# Antibody Fv variants against a PTS EIIA type-2 domain-containing protein

The target was a PTS EIIA type-2 domain-containing protein from an uncultured bacterium.

Target sequence: MGSKKRVFEQAGVLFEAHLGLARSVIFDSLFAREKLGSTGLGQGVAIPHGRIKGLKQAAGAFMRLASPVPFDSPDGRPVNLLFILLVPEQATEEHLQILSELAQRFSDRAFRENLQQASDVTAVISLFQA

Starting Fv, numbered sequentially along the heavy (H:) and light (L:) chains: VH: EVQLVESGGGLIQPGGSLRLSCAASGFTIGQHEMSWVRQAPGKGLEWVSVIHVEGYTFYADSVKGRFTISRDNSKNTLYLQMSSLRAEDTAVYYCARDHILYIDYWGQGTMVTVSS VL: DIQMTQSPFTLSASVGDRVTITCRASQSIYKNLNWYQQKPGKAPKLLIYAADELQSGVPSRFSGSESGTDFTLTISSLQPEDFATYYCQQKTLSSSTFGQGTKVEIK

Structure prediction before any mutation:
Amino acid sequence: MGSKKRVFEQAGVLFEAHLGLARSVIFDSLFAREKLGSTGLGQGVAIPHGRIKGLKQAAGAFMRLASPVPFDSPDGRPVNLLFILLVPEQATEEHLQILSELAQRFSDRAFRENLQQASDVTAVISLFQA
Amino acid sequence: EVQLVESGGGLIQPGGSLRLSCAASGFTIGQHEMSWVRQAPGKGLEWVSVIHVEGYTFYADSVKGRFTISRDNSKNTLYLQMSSLRAEDTAVYYCARDHILYIDYWGQGTMVTVSS
Amino acid sequence: DIQMTQSPFTLSASVGDRVTITCRASQSIYKNLNWYQQKPGKAPKLLIYAADELQSGVPSRFSGSESGTDFTLTISSLQPEDFATYYCQQKTLSSSTFGQGTKVEIK
Repeated sequence: MGSKKRVFEQAGVLFEAHLGLARSVIFDSLFAREKLGSTGLGQGVAIPHGRIKGLKQAAGAFMRLASPVPFDSPDGRPVNLLFILLVPEQATEEHLQILSELAQRFSDRAFRENLQQASDVTAVISLFQA
Repeated sequence: EVQLVESGGGLIQPGGSLRLSCAASGFTIGQHEMSWVRQAPGKGLEWVSVIHVEGYTFYADSVKGRFTISRDNSKNTLYLQMSSLRAEDTAVYYCARDHILYIDYWGQGTMVTVSS
Repeated sequence: DIQMTQSPFTLSASVGDRVTITCRASQSIYKNLNWYQQKPGKAPKLLIYAADELQSGVPSRFSGSESGTDFTLTISSLQPEDFATYYCQQKTLSSSTFGQGTKVEIK
């Protein structure tokens, strides 16, 4: 059984490899935000996010889980599509614009279905850039 | 059962101040985005303000600098502090539970009348 | 700013009619368009979100569709309880815009 905590741990590993920040810092930020209220959007999607001290520009990672995990989403559905957004500690309005654009993209059923069926990283990148 | 109950409406003179309250039940207000939406008599819906889970607030241009959205999580209550009221602020004010994509619950509204 | 142009403003119809209401966005909003129903003296009620997703408990005679920036609410067979005003809404994290509304009246 997957869990929200395990998802955030895996995100920490991913971003540590890419950004060079300690995975515990990333996990703590994502989990602290999630404790305020679920970042699930419904329809199997979540956009977890957090502020990271020392980060100079926003960074994102897409995760597609083999097995959906409970996320306390408003529709009660478990989540298997996640876009995890890290933002600089000082950013406020900029990260809300990014979150708004992501939410608008994920509101499209065809976009979600194409992400479920994408076979490689290049296909995923093409979907987000379209 | 989710319920939102607005109160604090009434008749006020232009330039006056008024605080609206919205008591929430059936959910924890601090875990959701919350909005105020208004409707002038015989007119359409107009978004007024939103407060996010993190505490960020945003306002329609028509009310910026005059209205303040806030909440008290210990009382499970949303507020709208209105000041420098104008005749065009006359409306039914609805409390709404926001989600990033849509509004899923509305209160029954409270009437604010701004008249000389 | 995004403007939502809703048409018609008023529509007369009989029970059993197929009714369509249109909302046009001034720019692309993908499928981020919601429909609300409001009966006289009552608060609005969510019908459809994400352009075509039916809210729980809403009868299947309601449907939504989109083509580009044009969004349509359809009532396939109008019932007496459907005489109401309908609003479209575009929503972001920092703002929201409603259409002006469409009043659906008898005859």

All structures and binding effects described here were predicted by computation, and none was measured.

## 1. H:I100Y

H:I100, in CDR-H3, rested against target L41 and was replaced with tyrosine. The variant was predicted to bind better than the starting design and became the template, the design on which further mutations were made.

The tyrosine kept the same partner. Elsewhere, H:Q31 gained contact with target G37, and L:K31 no longer lay near the like charge of target R109. An aromatic ring may cover the target leucine more fully than isoleucine does, although the distant shifts could also have contributed.

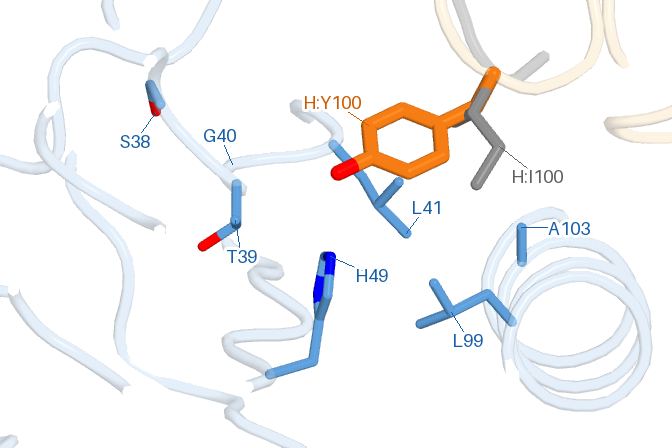
H:I100Y near target L41, H49 and A103, with the old side chain in gray, the new one in orange and target residues in blue. Throughout, dashed lines are the polar contacts of just the one model drawn; a bond that most other predictions lack is treated as absent in the text.

## 2. H:Y56W + H:L101Q

H:Y56, in CDR-H2, hydrogen-bonded to target R51 and lay against T92, H95 and L96, while H:L101 in CDR-H3 touched target A103 and Q104. With tryptophan and glutamine in their places, predicted binding was far weaker, and the template was kept.

The complex could not be modelled reliably, so the new contacts were unknown. The larger ring may have crowded its site, or the polar glutamine may have spoiled a nonpolar contact. The two effects could not be separated.

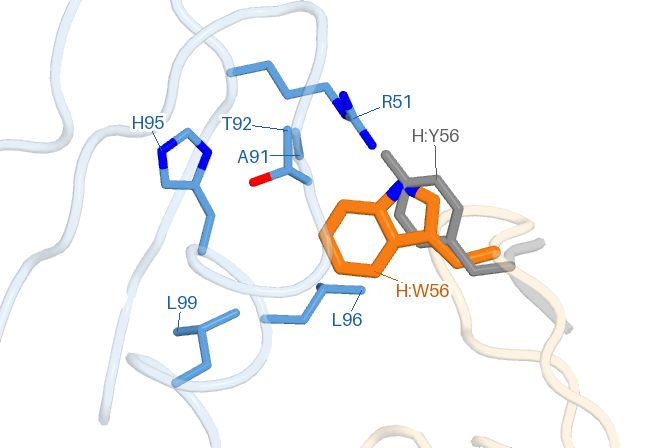
H:Y56W beside target R51, T92, H95 and L96.

## 3. L:S94L

Leucine replaced L:S94, a CDR-L3 residue with no consistent partner on the target. This mutation was expected to help and was carried forward.

The leucine reached target E93 and L96, about one helical turn apart. Its longer, nonpolar side chain probably buried helix surface that serine had left uncovered.

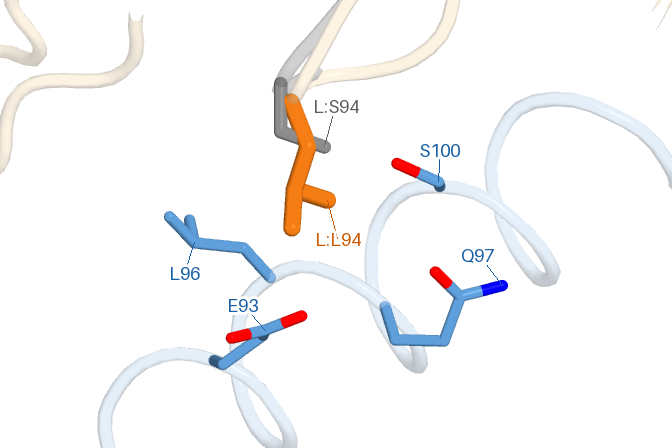
L:S94L with target E93, L96, Q97 and S100.

## 4. L:K31S

In CDR-L1, L:K31 lay against target D108 and was shortened to serine. Predicted binding was about the same as for the template, which retained lysine.

The serine touched target S107 and D108 and formed a backbone hydrogen bond with S107. In addition, H:Y100 reached target I47, and L:Y30 hydrogen-bonded to target E101 and met Q104, while L:L93 lost contact with target L96. The gains and the loss may have offset each other.

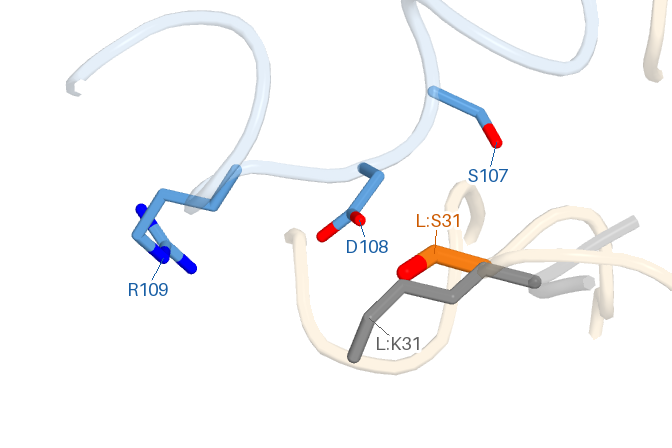
L:K31S next to target S107, D108 and R109.

## 5. L:Y30R + L:Y49Q

L:Y30, in CDR-L1, only grazed target Q104, and the framework residue L:Y49 hydrogen-bonded to target Q43. Changing them to arginine and glutamine gave stronger predicted binding, and both mutations entered the template.

L:R30 lay against target R105 despite their shared positive charge, and L:Q49 had no stable target contact. L:A50 gained contact with target S107, while H:E54 lost its hydrogen bond to target H49. These contacts did not readily explain the improvement, and neither mutation could be credited alone.

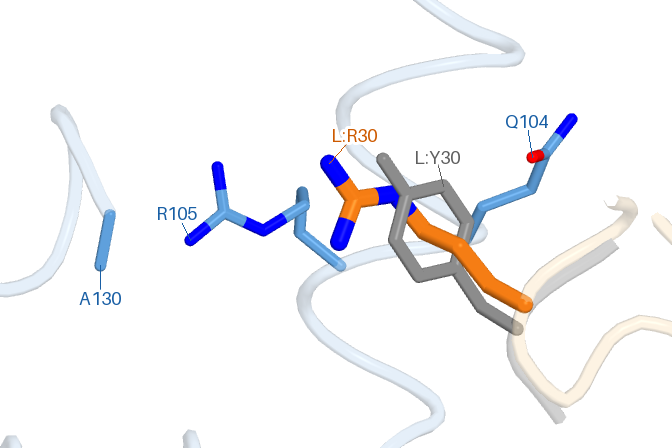
L:Y30R near target Q104, R105 and A130.

## 6. L:L94P

L:L94, which now touched target E93, L96 and Q97, was changed to proline. The variant was predicted to bind far worse than the template and was dropped.

Proline made no lasting contact with the target, and the salt bridge from H:E54 to target R33 also disappeared. Losing the leucine's packing was a likely cause, and proline's restricted backbone may also have distorted CDR-L3.

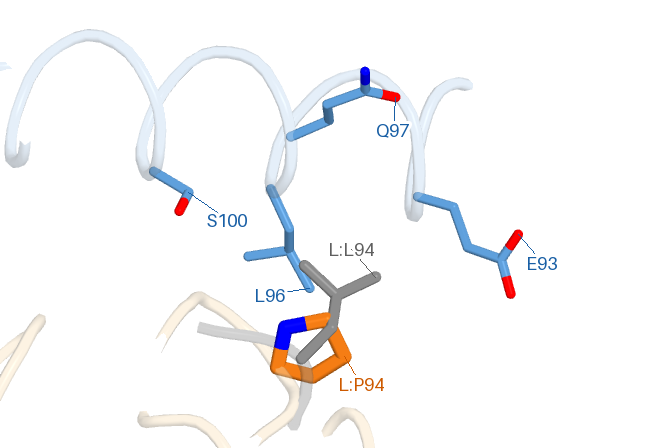
L:L94P beside target E93, L96 and Q97.

## 7. H:V53T + H:E54L

In CDR-H2, H:V53 touched target R33 and L36, and H:E54 lay along R33 and formed a salt bridge with it. Substituting threonine and leucine was expected to hurt, so the template stayed as it was.

H:T53 hydrogen-bonded to target R33 but lost the valine's packing, while H:L54 touched R33 without pairing with its charge. The cost may have come from the lost nonpolar contact, the missing negative charge, or both.

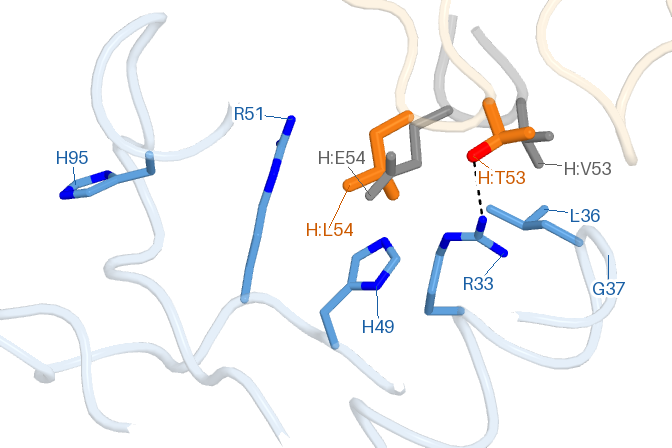
H:V53T + H:E54L with target R33, L36, H49 and R51.

## 8. L:L93M

L:L93, in CDR-L3, contacted target L96, L99 and S100 and made a backbone hydrogen bond to S100. Methionine left predicted binding essentially unchanged and was not adopted.

It preserved the hydrogen bond and the contacts with target L99 and S100, though not L96, suggesting that a similar nonpolar side chain was sufficient. The salt bridge between H:E54 and target R33 was lost without evident cost.

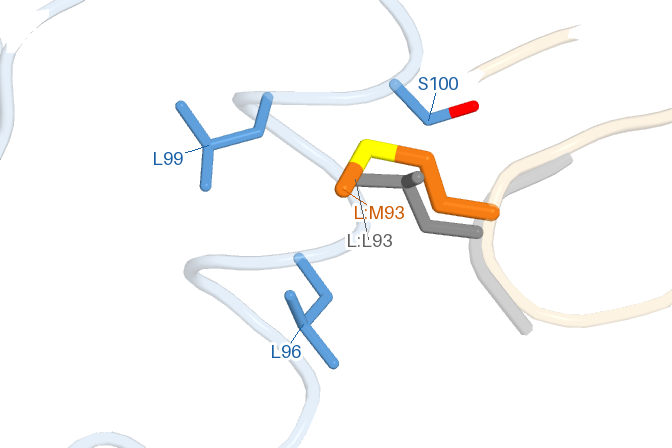
L:L93M next to target L96, L99 and S100.

## 9. H:Y56H

Histidine replaced H:Y56, which hydrogen-bonded to target R51 and rested on T92 and L96. The variant was predicted to bind about as well as the template, and tyrosine was retained.

The smaller ring reproduced these interactions, which probably explained the tolerance. Salt bridges from H:E54 to target R33 and from L:D52 to target R109 were absent, suggesting that neither was essential.

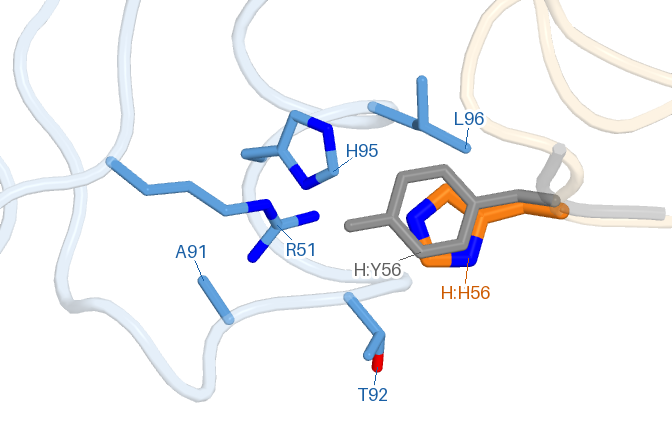
H:Y56H near target R51, T92 and L96.

## 10. H:Y100D

H:Y100, which touched target L41 and A103 in the template, was changed to aspartate. Predicted binding was weaker, and the mutation was discarded.

Aspartate kept only the contact with target L41. Neighbouring H:H99 lost both its packing against that leucine and its hydrogen bond to the leucine's backbone. L:L93 also lost target L96, although L:N32 gained a hydrogen bond to target S107. A short, charged side chain probably suited this nonpolar patch poorly, since burying a carboxylate strips it of water.

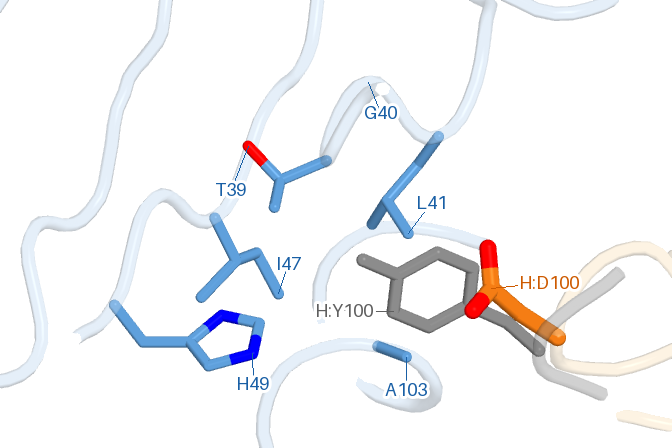
H:Y100D with target L41, I47, H49 and A103.

## 11. H:Y56I

H:Y56, with its hydrogen bond to target R51 and contacts with T92 and L96, was mutated to isoleucine. The change was expected neither to help nor to hurt and was not carried forward.

Isoleucine kept the packing but not the hydrogen bond, and H:E54 switched its salt bridge from target R33 to R51. Covering T92 and L96 thus appeared to be the main role of this position, although the glutamate may have compensated for the missing bond.

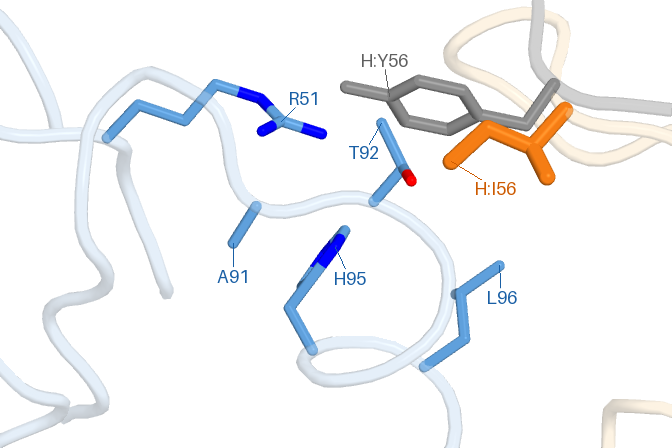
H:Y56I beside target R51, T92 and L96.

## 12. L:L94M

Methionine was introduced at L:L94, where leucine met target E93, L96 and Q97. Predicted binding was comparable to that of the template, which kept leucine.

Methionine touched target L96 and Q97 but not E93. A nonpolar side chain long enough to reach L96 seemed to matter more than its exact shape.

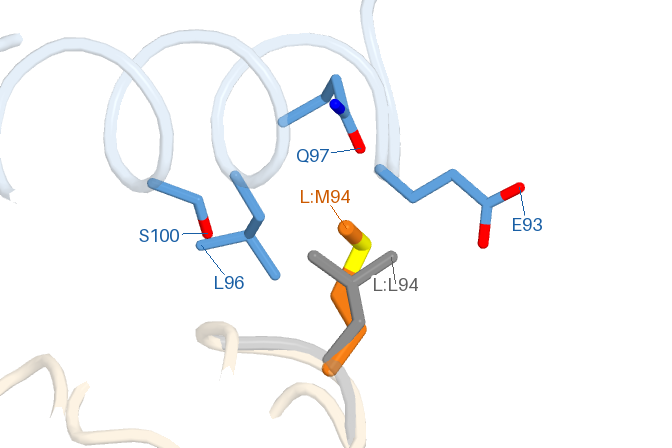
L:L94M near target E93, L96 and Q97.

## 13. L:N32S + L:T92N

L:N32 in CDR-L1 contacted target Q104, and L:T92 in CDR-L3 brushed target S100 and Q104. Serine and asparagine at these positions made no appreciable difference to predicted binding, and neither was kept.

L:S32 still met target Q104, L:N92 only skimmed S100, and L:A50 lost contact with target S107. These exchanges among small polar residues probably altered too little to matter.

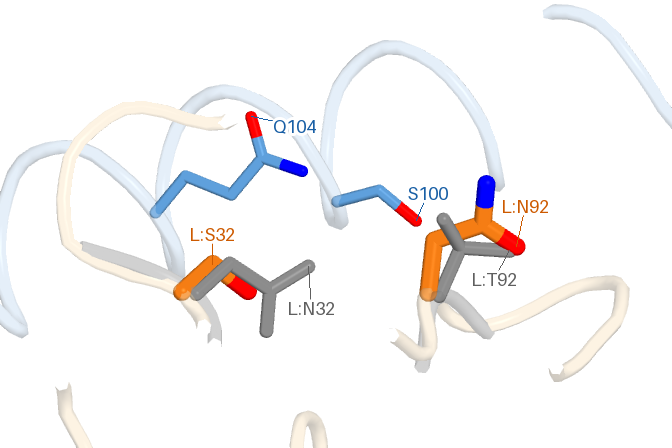
L:N32S + L:T92N with target S100 and Q104.

## 14. L:D52Y

L:D52, in CDR-L2, formed a salt bridge with target R109 and was replaced with tyrosine. The variant was predicted to bind much like the template, which remained unchanged.

The tyrosine found no consistent partner, while L:K31 gained a salt bridge with target D108. The new pair may have replaced the old one, or the original bridge may have contributed little.

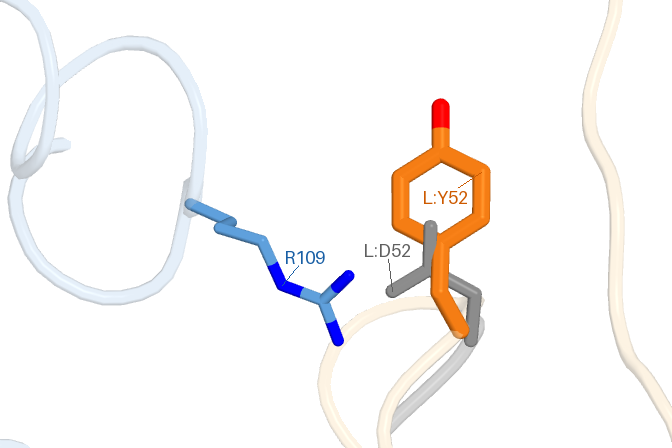
L:D52Y next to target R109.

## Final design and target preferences

The best design carried H:I100Y + L:Y30R + L:Y49Q + L:S94L. It was predicted to bind far better than the starting Fv, and its interface was modelled with confidence.

Final sequence: VH: EVQLVESGGGLIQPGGSLRLSCAASGFTIGQHEMSWVRQAPGKGLEWVSVIHVEGYTFYADSVKGRFTISRDNSKNTLYLQMSSLRAEDTAVYYCARDHYLYIDYWGQGTMVTVSS VL: DIQMTQSPFTLSASVGDRVTITCRASQSIRKNLNWYQQKPGKAPKLLIQAADELQSGVPSRFSGSESGTDFTLTISSLQPEDFATYYCQQKTLLSSTFGQGTKVEIK

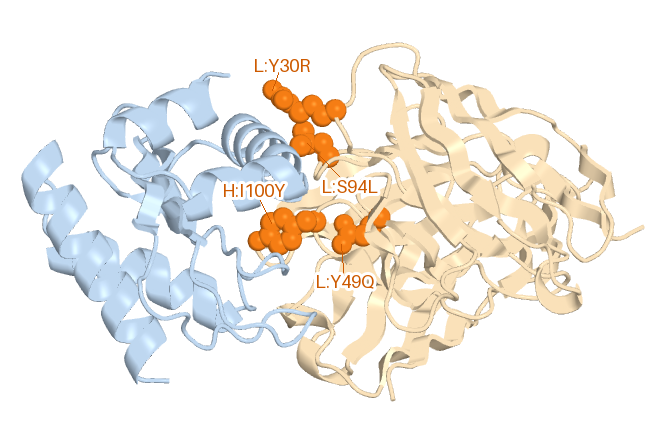
The whole final complex, with the target in pale blue, the binder in pale orange and side chains that differ from the start as orange spheres.

The predictions favored nonpolar coverage of two target regions. The helical surface around target L96 was covered by H:H52, H:Y56, H:F58, L:L93 and L:L94. Leucine or methionine served at L:93 and L:94, while H:56 accepted tyrosine, histidine or isoleucine. Around target L41 and A103, the contacts came from H:H99, H:Y100 and H:L101, with tyrosine the best residue tried at H:100.

At target R33 and L36, the predictions preferred H:V53 with H:E54 to the threonine and leucine pair. L:R30 and L:Q49 were favored together, for unclear reasons. Some salt bridges appeared dispensable, although those from L:E53 to target R109 and R112 were never tested, and extra polar contacts did not ensure stronger predicted binding.

The predictions argued against proline or a small polar residue at L:94, aspartate at H:100, and the combination of tryptophan at H:56 with glutamine at H:101.